Designing a minibinder against an mRNA interferase

The target is an mRNA interferase, a type of enzyme that cuts messenger RNA. The site spans a loop, one face of a helix and the tail that follows it.

Target sequence: MVATGRGSMGKTISVVERGEVYLVRFDPVEGSEVGKTRPALIIQNDIANRTSPVTIVAAISSQFNPSHLYPTEVLIKAGEAGLTIDSVALFNQIRTLDKARLLSLLGKIEPQTMLEVERAIKISLGLLRRPAK

Starting binder, 92 residues: MENEEEASQIFQQLQKLINMIADGDFKDDKEIKEFIEEMKERFKGNKPLSKFLRKLIKSLDNGTPLEAIVQQIISFMKDLDRIQRILKKAKQ

Computed backbone of the complex, before any changes:
């Protein structure tokens, strides 16, 4: 089967940073089926990124309506973070992943894009408050 | 009102409203309602939108949590998107 893949799997990614984009294996491997590989954005804080075997990601998709970008979608333009086509990070698709599912680093989003990411996270998770009087 | 340009403008204004709420760029619900009232006037010929915006104001007056307010807006944006796809498909 795939028992001989030790050399190509020799280095587990152990340190990631918030804002990095990785190729990620989202689905488990079943029988003759190979899991899907898709880009994903690291959104977990860097203290946890250094100390935990897991991280938190948002899925990235190239299928979106450019005329109607929803508030839980953040555009990452082609050329940003190692992406070759305009894509969106999806904050209705947040999940915790074992770092073993991270295959390769593609790049890192720009700081201005991270501000949009933080807003989309607040919207998606309901972290919205009325101001104190 | 049913054209793509108006639908896109409505979508954009609802995005701005959600961003205002998410950024905390308001002193109290009065500022949120002022934004909604401006939308009501700007798009007053759009009856589905006007009905939704009145419902939204009532929700705010009842003290509805902001996350529920935002989800109502997102739900309407999805409805608007669906209706526009149906109308576009029917014209082909």
């Amino acid at each position: 089967m795939v028992a001989t893949g030790r050399g190509s799997m020799g280095k587990t990614i152990s340190v990631v940073e918030r804002g990095e984009v990785y190729l990620v294996r989202f689905d488990p491997v079943e029988g003759s089926e190979v899991g899907k590989t898709r880009p994903a954005l690291i959104i977990q804080n860097d203290i946890a990124n250094r100390t935990s075997p897991v991280t938190i990601v948002a899925a990235i998709s190239s299928q979106f309506n450019p005329s109607h970008l929803y508030p839980t979608e953040v555009l990452i333009k082609a050329g940003e973070a190692g992406l070759t086509i305009d894509s969106v990070a999806l904050f209705n698709q947040i999940r915790t992943l074992d770092k073993a599912r991270l295959l390769s680093l593609l790049g890192k989003i720009e700081p201005q894009t991270m501000l949009e990411v933080e807003r989309a996270i607040k919207i998606s998770l309901g972290l919205l408050r009325r101001p104190a009087k | 009102m049913e054209n793509e340009e108006e639908a896109s403008q409505i979508f954009q204004q609802l995005q701005k409203l959600i961003n205002m709420i998410a950024d905390g760029d308001f002193k109290d619900d009065k500022e949120i309602k002022e934004f909604i009232e401006e939308m009501k006037e700007r798009f007053k010929g759009n009856k589905p939108l006007s009905k939704f915006l009145r419902k939204l104001i009532k929700s705010l007056d009842n003290g509805t949590p902001l996350e529920a307010i935002v989800q109502q807006i997102i739900s309407f944006m999805k409805d608007l998107d669906r209706i526009q796809r149906i109308l576009k498909k029917a014209k082909q």

On the target, the loop runs from Ser67 to Thr72, the helix presents Arg119, Lys122 and Ile123, and the tail includes Leu128, Arg129, Arg130 and Pro131. The binder meets them mainly with its first and fourth helices. Every structure and effect described here is computed, not measured.

Each round changes the parent sequence, meaning the best design so far. Changes are always in the binder, and the residues they contact are the target's.

Problem 1: Ala22, in the first helix, rests against Arg119 and Ile123. Is changing alanine 22 to proline a help, a hindrance or neither?

Solution: A large hindrance, by prediction. No reliable bound arrangement emerges. Proline lacks a backbone hydrogen bond donor and probably distorts the helix where it meets the target.

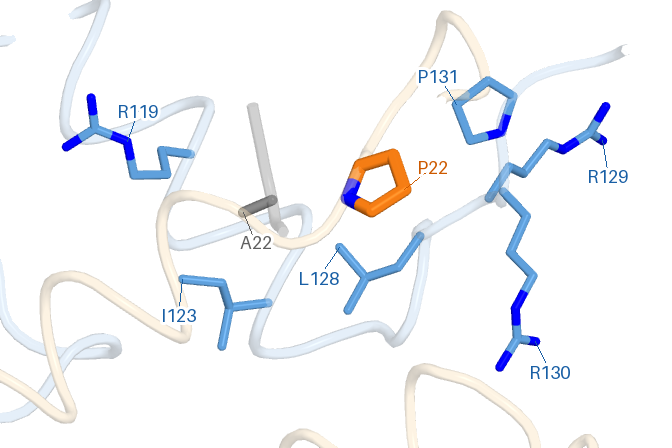
Alanine 22 to proline, overlaid on the parent's pose near Arg119, Ile123 and Leu128, with the old side chain gray, the new one orange and target residues blue. These views use one predicted model apiece and draw its polar contacts as dashes; only those that persist from model to model count as bonds in the text.

Problem 2: Leu66 lies against Arg129 and Arg130, and Lys78 against Tyr70. Gain, loss or no change from leucine 66 to tyrosine with lysine 78 to serine?

Solution: A predicted loss. Tyr66 keeps both neighbors, but Ser78 hardly reaches Tyr70. Losing lysine's long chain against that ring may matter, though either change could be responsible.

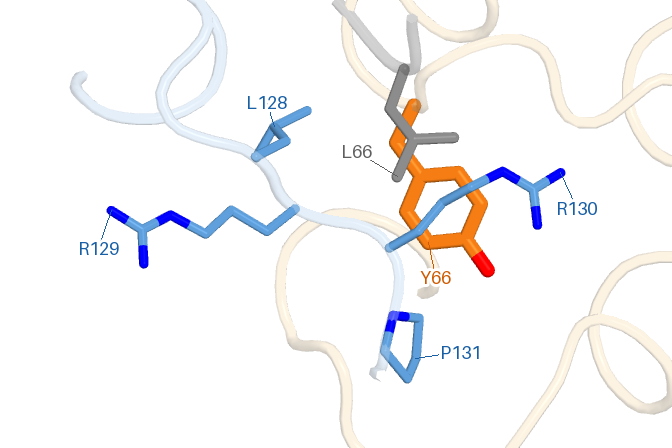
Leucine 66 to tyrosine, beside target residues Leu128 to Pro131.

Problem 3: Ile21 only grazes Leu128. Would skipping isoleucine 21 to tyrosine mean missing a better binder?

Solution: No, predicted binding declines sharply, and the model cannot place the binder with confidence. Perhaps the bulky ring disturbs the binder's own packing, but there are no contacts to confirm it.

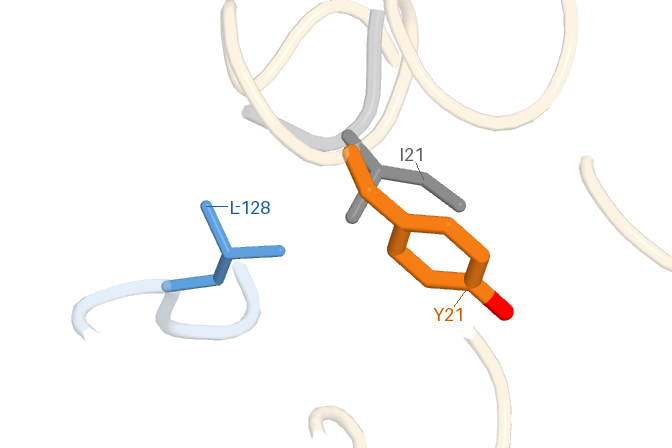
Isoleucine 21 to tyrosine, near the target's Leu128.

Problem 4: Asp23 forms a salt bridge with Arg119. Is there any binding penalty from aspartate 23 to tryptophan?

Solution: Yes, a heavy predicted penalty, with no dependable pose. Tryptophan removes the negative charge that pairs with the arginine and adds considerable bulk, and both plausibly hurt.

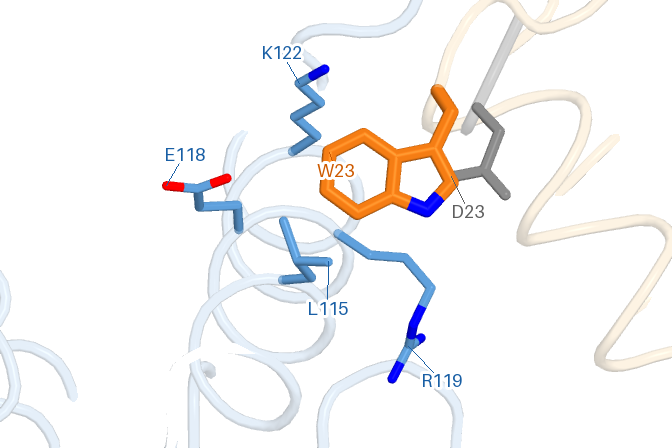
Aspartate 23 to tryptophan, with the target's Leu115, Glu118, Arg119 and Lys122.

Problem 5: Thr64, in a loop, makes a backbone hydrogen bond to Arg130. Is threonine 64 to valine worth synthesizing for tighter binding?

Solution: Probably not, as predicted binding looks unchanged. The bond survives, presumably because it does not use the side chain. The binder's Ile74 also settles against Pro71, without evident benefit. The starting design remains the parent.

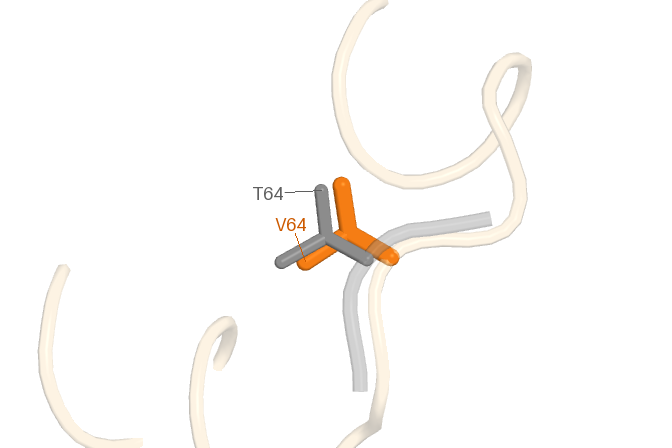
Threonine 64 to valine, with no target residue near enough to be drawn.

Problem 6: Asn19 leans on Arg119. If built, would a variant with asparagine 19 to histidine beat the parent?

Solution: Most likely, since it is predicted to bind better. His19 keeps the contact and adds a hydrogen bond to Arg119. That bond, or a flat ring's fit against the arginine, may explain the gain. His19 joins the parent sequence.

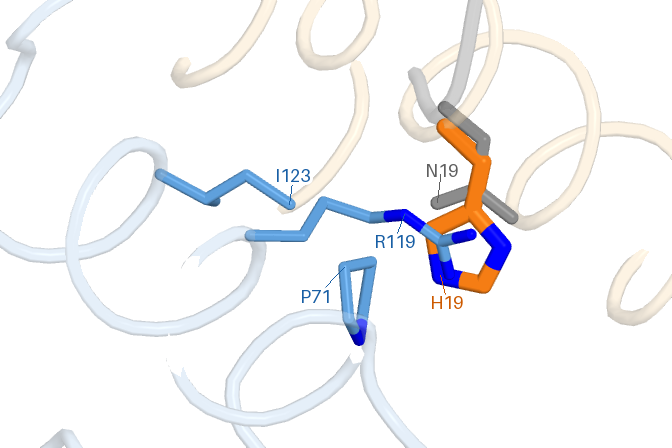
Asparagine 19 to histidine, beside the target's Pro71, Arg119 and Ile123.

Problem 7: Phe11 nestles against His68, Leu69 and Tyr70. What is the verdict on phenylalanine 11 to glutamine?

Solution: A predicted hindrance. Gln11 makes no lasting contact, and the binder's Ile74 moving against Pro71 does not compensate. This stretch of loop seems to need a broad nonpolar partner.

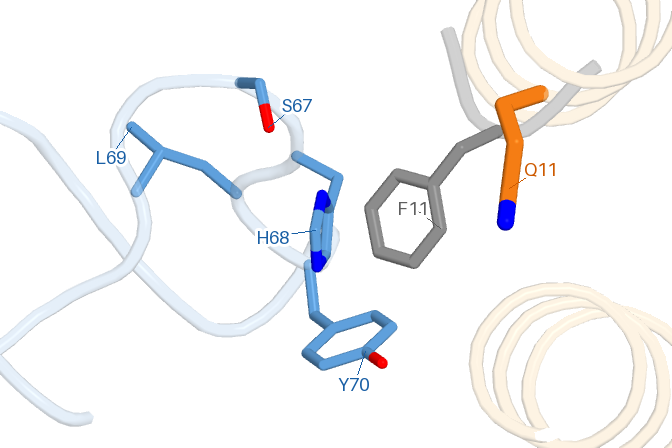
Phenylalanine 11 to glutamine, facing target residues Ser67 to Tyr70.

Problem 8: Asp23 pairs with Arg119, and Lys78 lies along Tyr70. Gain, loss or no change from aspartate 23 to glutamine with lysine 78 to histidine?

Solution: A loss, the model predicts. Gln23 still touches Arg119 but cannot form a salt bridge, while His78 stays against Tyr70 and adds a hydrogen bond to it. The missing charge is a likely cause, though the two changes are not separated.

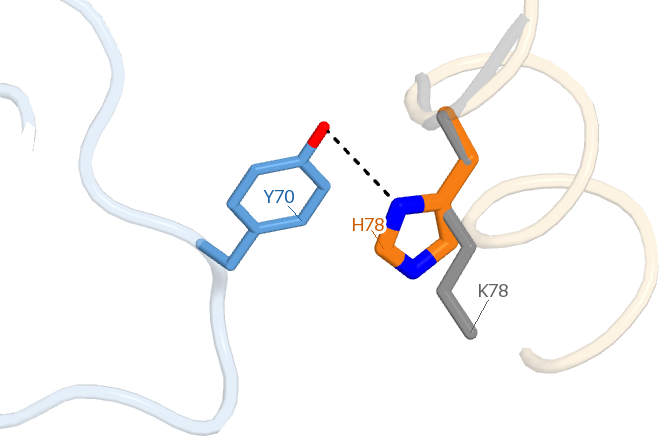
Lysine 78 to histidine, next to the target's Tyr70.

Problem 9: Ile18 sits against Pro71 and Ile123, and Leu66 against Arg129 and Arg130. Would passing over isoleucine 18 to phenylalanine with leucine 66 to tyrosine mean missing a better binder?

Solution: No, expected binding falls steeply, and no trustworthy complex forms. Tyr66 still allowed a pose in round 2, so suspicion falls on Phe18 crowding its nonpolar patch, without proof that it acts alone.

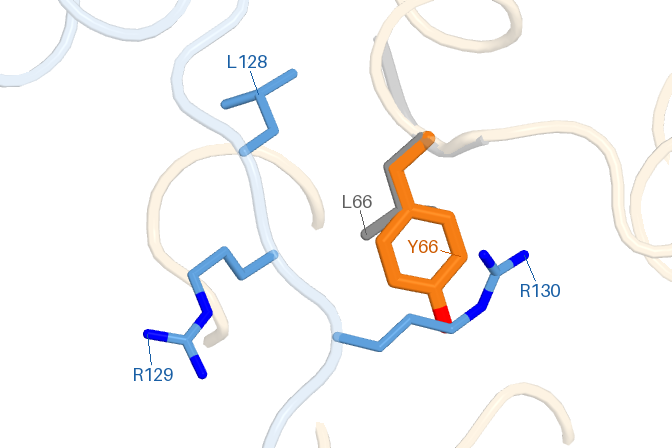
Leucine 66 to tyrosine, overlaid on the parent's pose near Leu128, Arg129 and Arg130.

Problem 10: Asp29 touches Arg130 and forms a salt bridge with it, while Gly63 just brushes it. Any penalty from aspartate 29 to glycine with glycine 63 to glutamate?

Solution: Yes, a large one in the prediction. Gly29 loses hold of the target and Glu63 scarcely meets Arg130, although the binder's Leu66 gains contact with Leu128. The new acid apparently cannot replace the lost bridge. Moving glycines could also upset the binder's local shape.

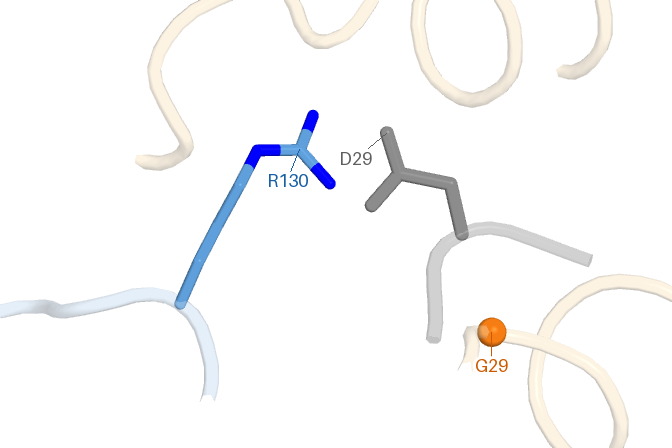
Aspartate 29 to glycine, near the target's Arg130.

Problem 11: Ala22 meets Arg119 and Ile123, and the backbone of Thr64 bonds to Arg130. Is alanine 22 to glutamine with threonine 64 to glutamate worth making?

Solution: No, it is predicted to bind far worse, with no settled pose. Position 64 tolerated valine, so a lack of room at 22 is a reasonable guess, but Glu64 may contribute too.

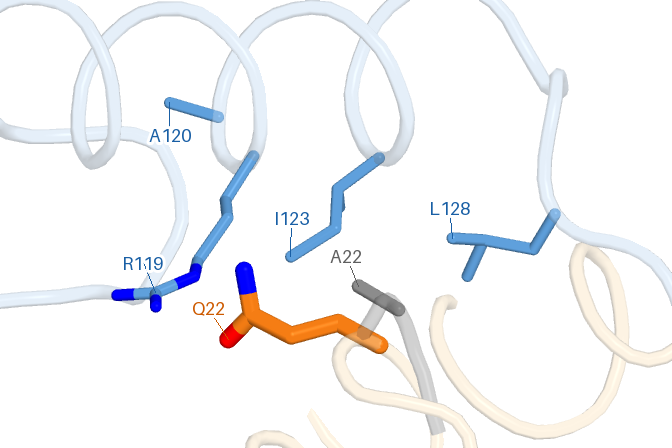
Alanine 22 to glutamine, among the target's Arg119, Ala120, Ile123 and Leu128.

Problem 12: Ile18 contacts Pro71 and Ile123. Would isoleucine 18 to methionine outdo the parent?

Solution: Probably not, as it falls short in the prediction. Met18 touches the same two residues, so the contacts do not explain the drop. Isoleucine's compact, branched shape may simply fit better.

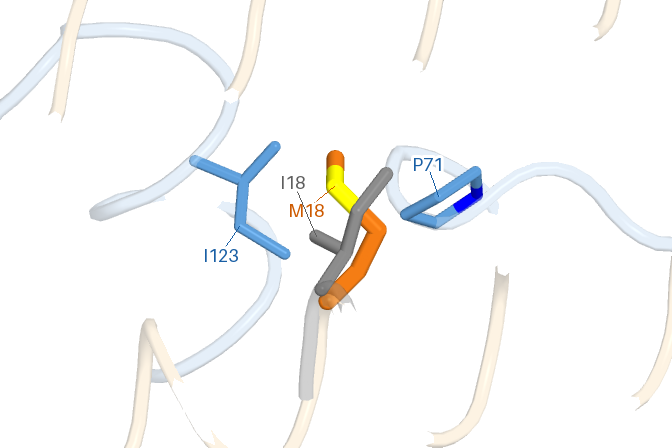
Isoleucine 18 to methionine, against the target's Pro71 and Ile123.

Problem 13: Asp23 bridges to Arg119, and Lys78 rests on Tyr70. Does aspartate 23 to glutamate with lysine 78 to arginine help, hinder or do neither?

Solution: Neither, really, by prediction. Glu23 keeps the salt bridge and also lies against Arg119, while Arg78 stays on Tyr70. Preserving both charges and a long chain at 78 seems sufficient. The parent is unchanged.

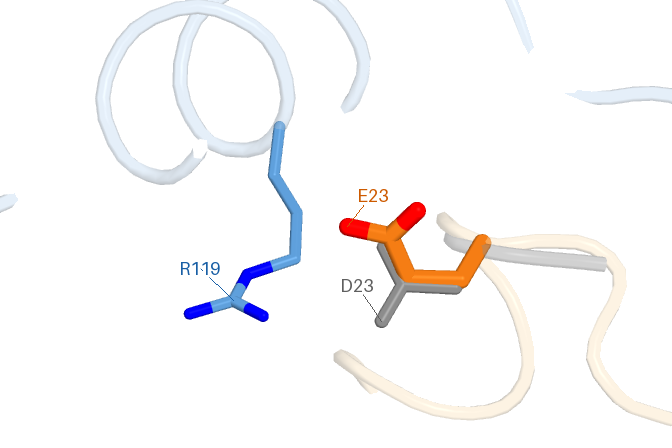
Aspartate 23 to glutamate, beside the target's Arg119.

Problem 14: His19 touches and hydrogen bonds to Arg119, while Ile74 only skims Tyr70, Pro71 and Ile123. Gain, loss or no change from histidine 19 to phenylalanine with isoleucine 74 to methionine?

Solution: A predicted gain. Phe19 gives up the hydrogen bond but covers Pro71, Arg119 and Ile123, and Met74 reaches Pro71, Thr72 and Ile123. Together they probably bury this nonpolar patch more fully, though neither can be credited alone. Both are carried forward.

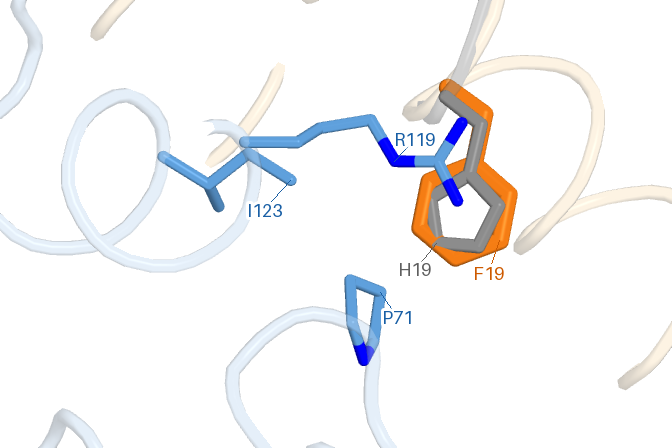
Histidine 19 to phenylalanine, with the target's Pro71, Arg119 and Ile123.

Problem 15: Neither Gln12 nor Arg85 makes a consistent target contact. Would leaving out glutamine 12 to histidine with arginine 85 to glutamate mean missing a better binder?

Solution: Yes, this one is predicted to bind better. His12 hydrogen bonds to the backbone of Ser67, Glu85 stays out of contact, and the binder's Met74 loses touch with Thr72. The new bond may help, but so might a more negative binder facing an arginine-rich site. Both changes enter the parent sequence.

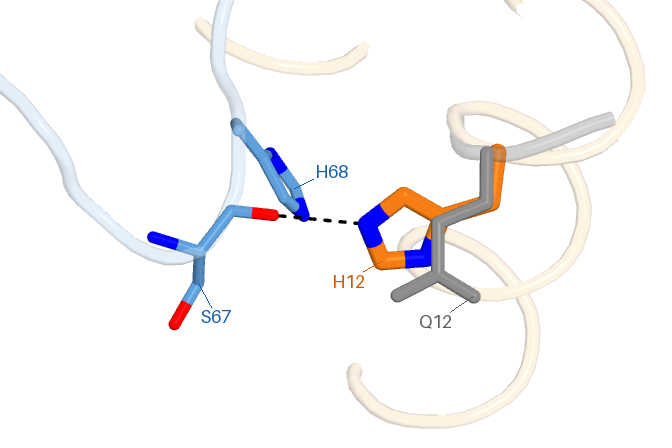
Glutamine 12 to histidine, near the target's Ser67 and His68.

Problem 16: Lys78 lies against Tyr70, and Asp81 hydrogen bonds to His68 and Tyr70. Any penalty from lysine 78 to histidine with aspartate 81 to histidine?

Solution: Yes, a predicted penalty. His78 makes only glancing contact with Tyr70, as does His81 with Asn65, His68 and Tyr70. Losing the aspartate's hydrogen bonds is a plausible cause, though the pair shares the blame.

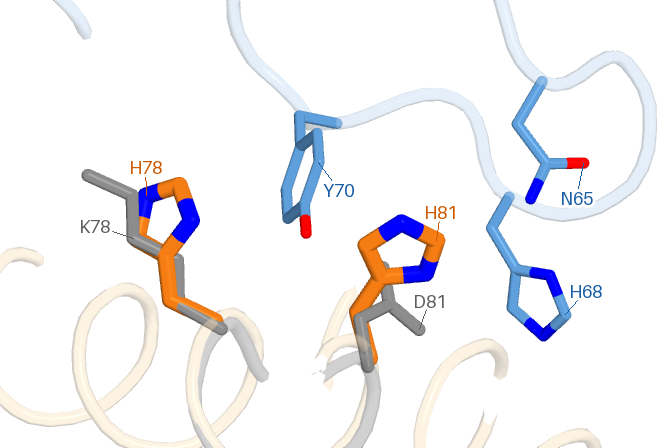
Lysine 78 to histidine and aspartate 81 to histidine, near the target's Asn65, His68 and Tyr70.

The best design comes from round 15 and carries His12, Phe19, Met74 and Glu85. It is predicted to bind far better than the start, with a confidently modelled interface.

Final sequence: MENEEEASQIFHQLQKLIFMIADGDFKDDKEIKEFIEEMKERFKGNKPLSKFLRKLIKSLDNGTPLEAIVQQIMSFMKDLDRIQEILKKAKQ

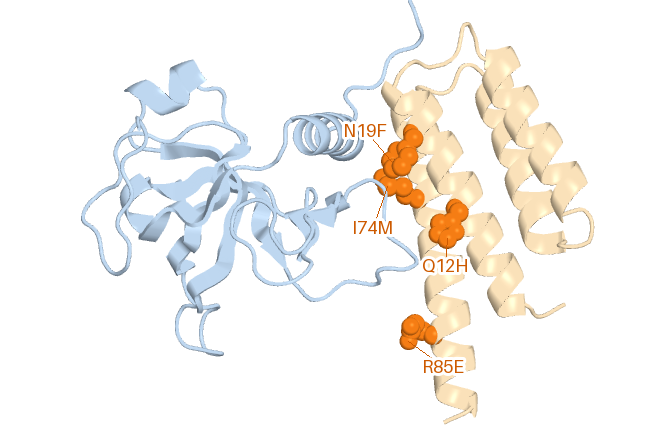
The final complex, with the target pale blue, the binder pale orange and side chains that differ from the start as orange spheres.

The predictions favor a binder that covers the target's Pro71 and Ile123 with well-fitted nonpolar side chains: isoleucine at 18, a small alanine at 22, and phenylalanine at 19 together with methionine at 74. They also favor acids at binder positions 23 and 29, paired with the target's Arg119 and Arg130.

Along the target's loop, the preferred binder has an aromatic ring at 11, a long basic side chain at 78, and hydrogen bonds from Gln15 and Asp81, plus His12 in company with Glu85. Several of these preferences rest on paired changes and are less certain for it.

The things to avoid, by these predictions, are proline at 22, large rings at 21 or 23, probably extra bulk at 18 or 22, and any change that gives up either salt bridge.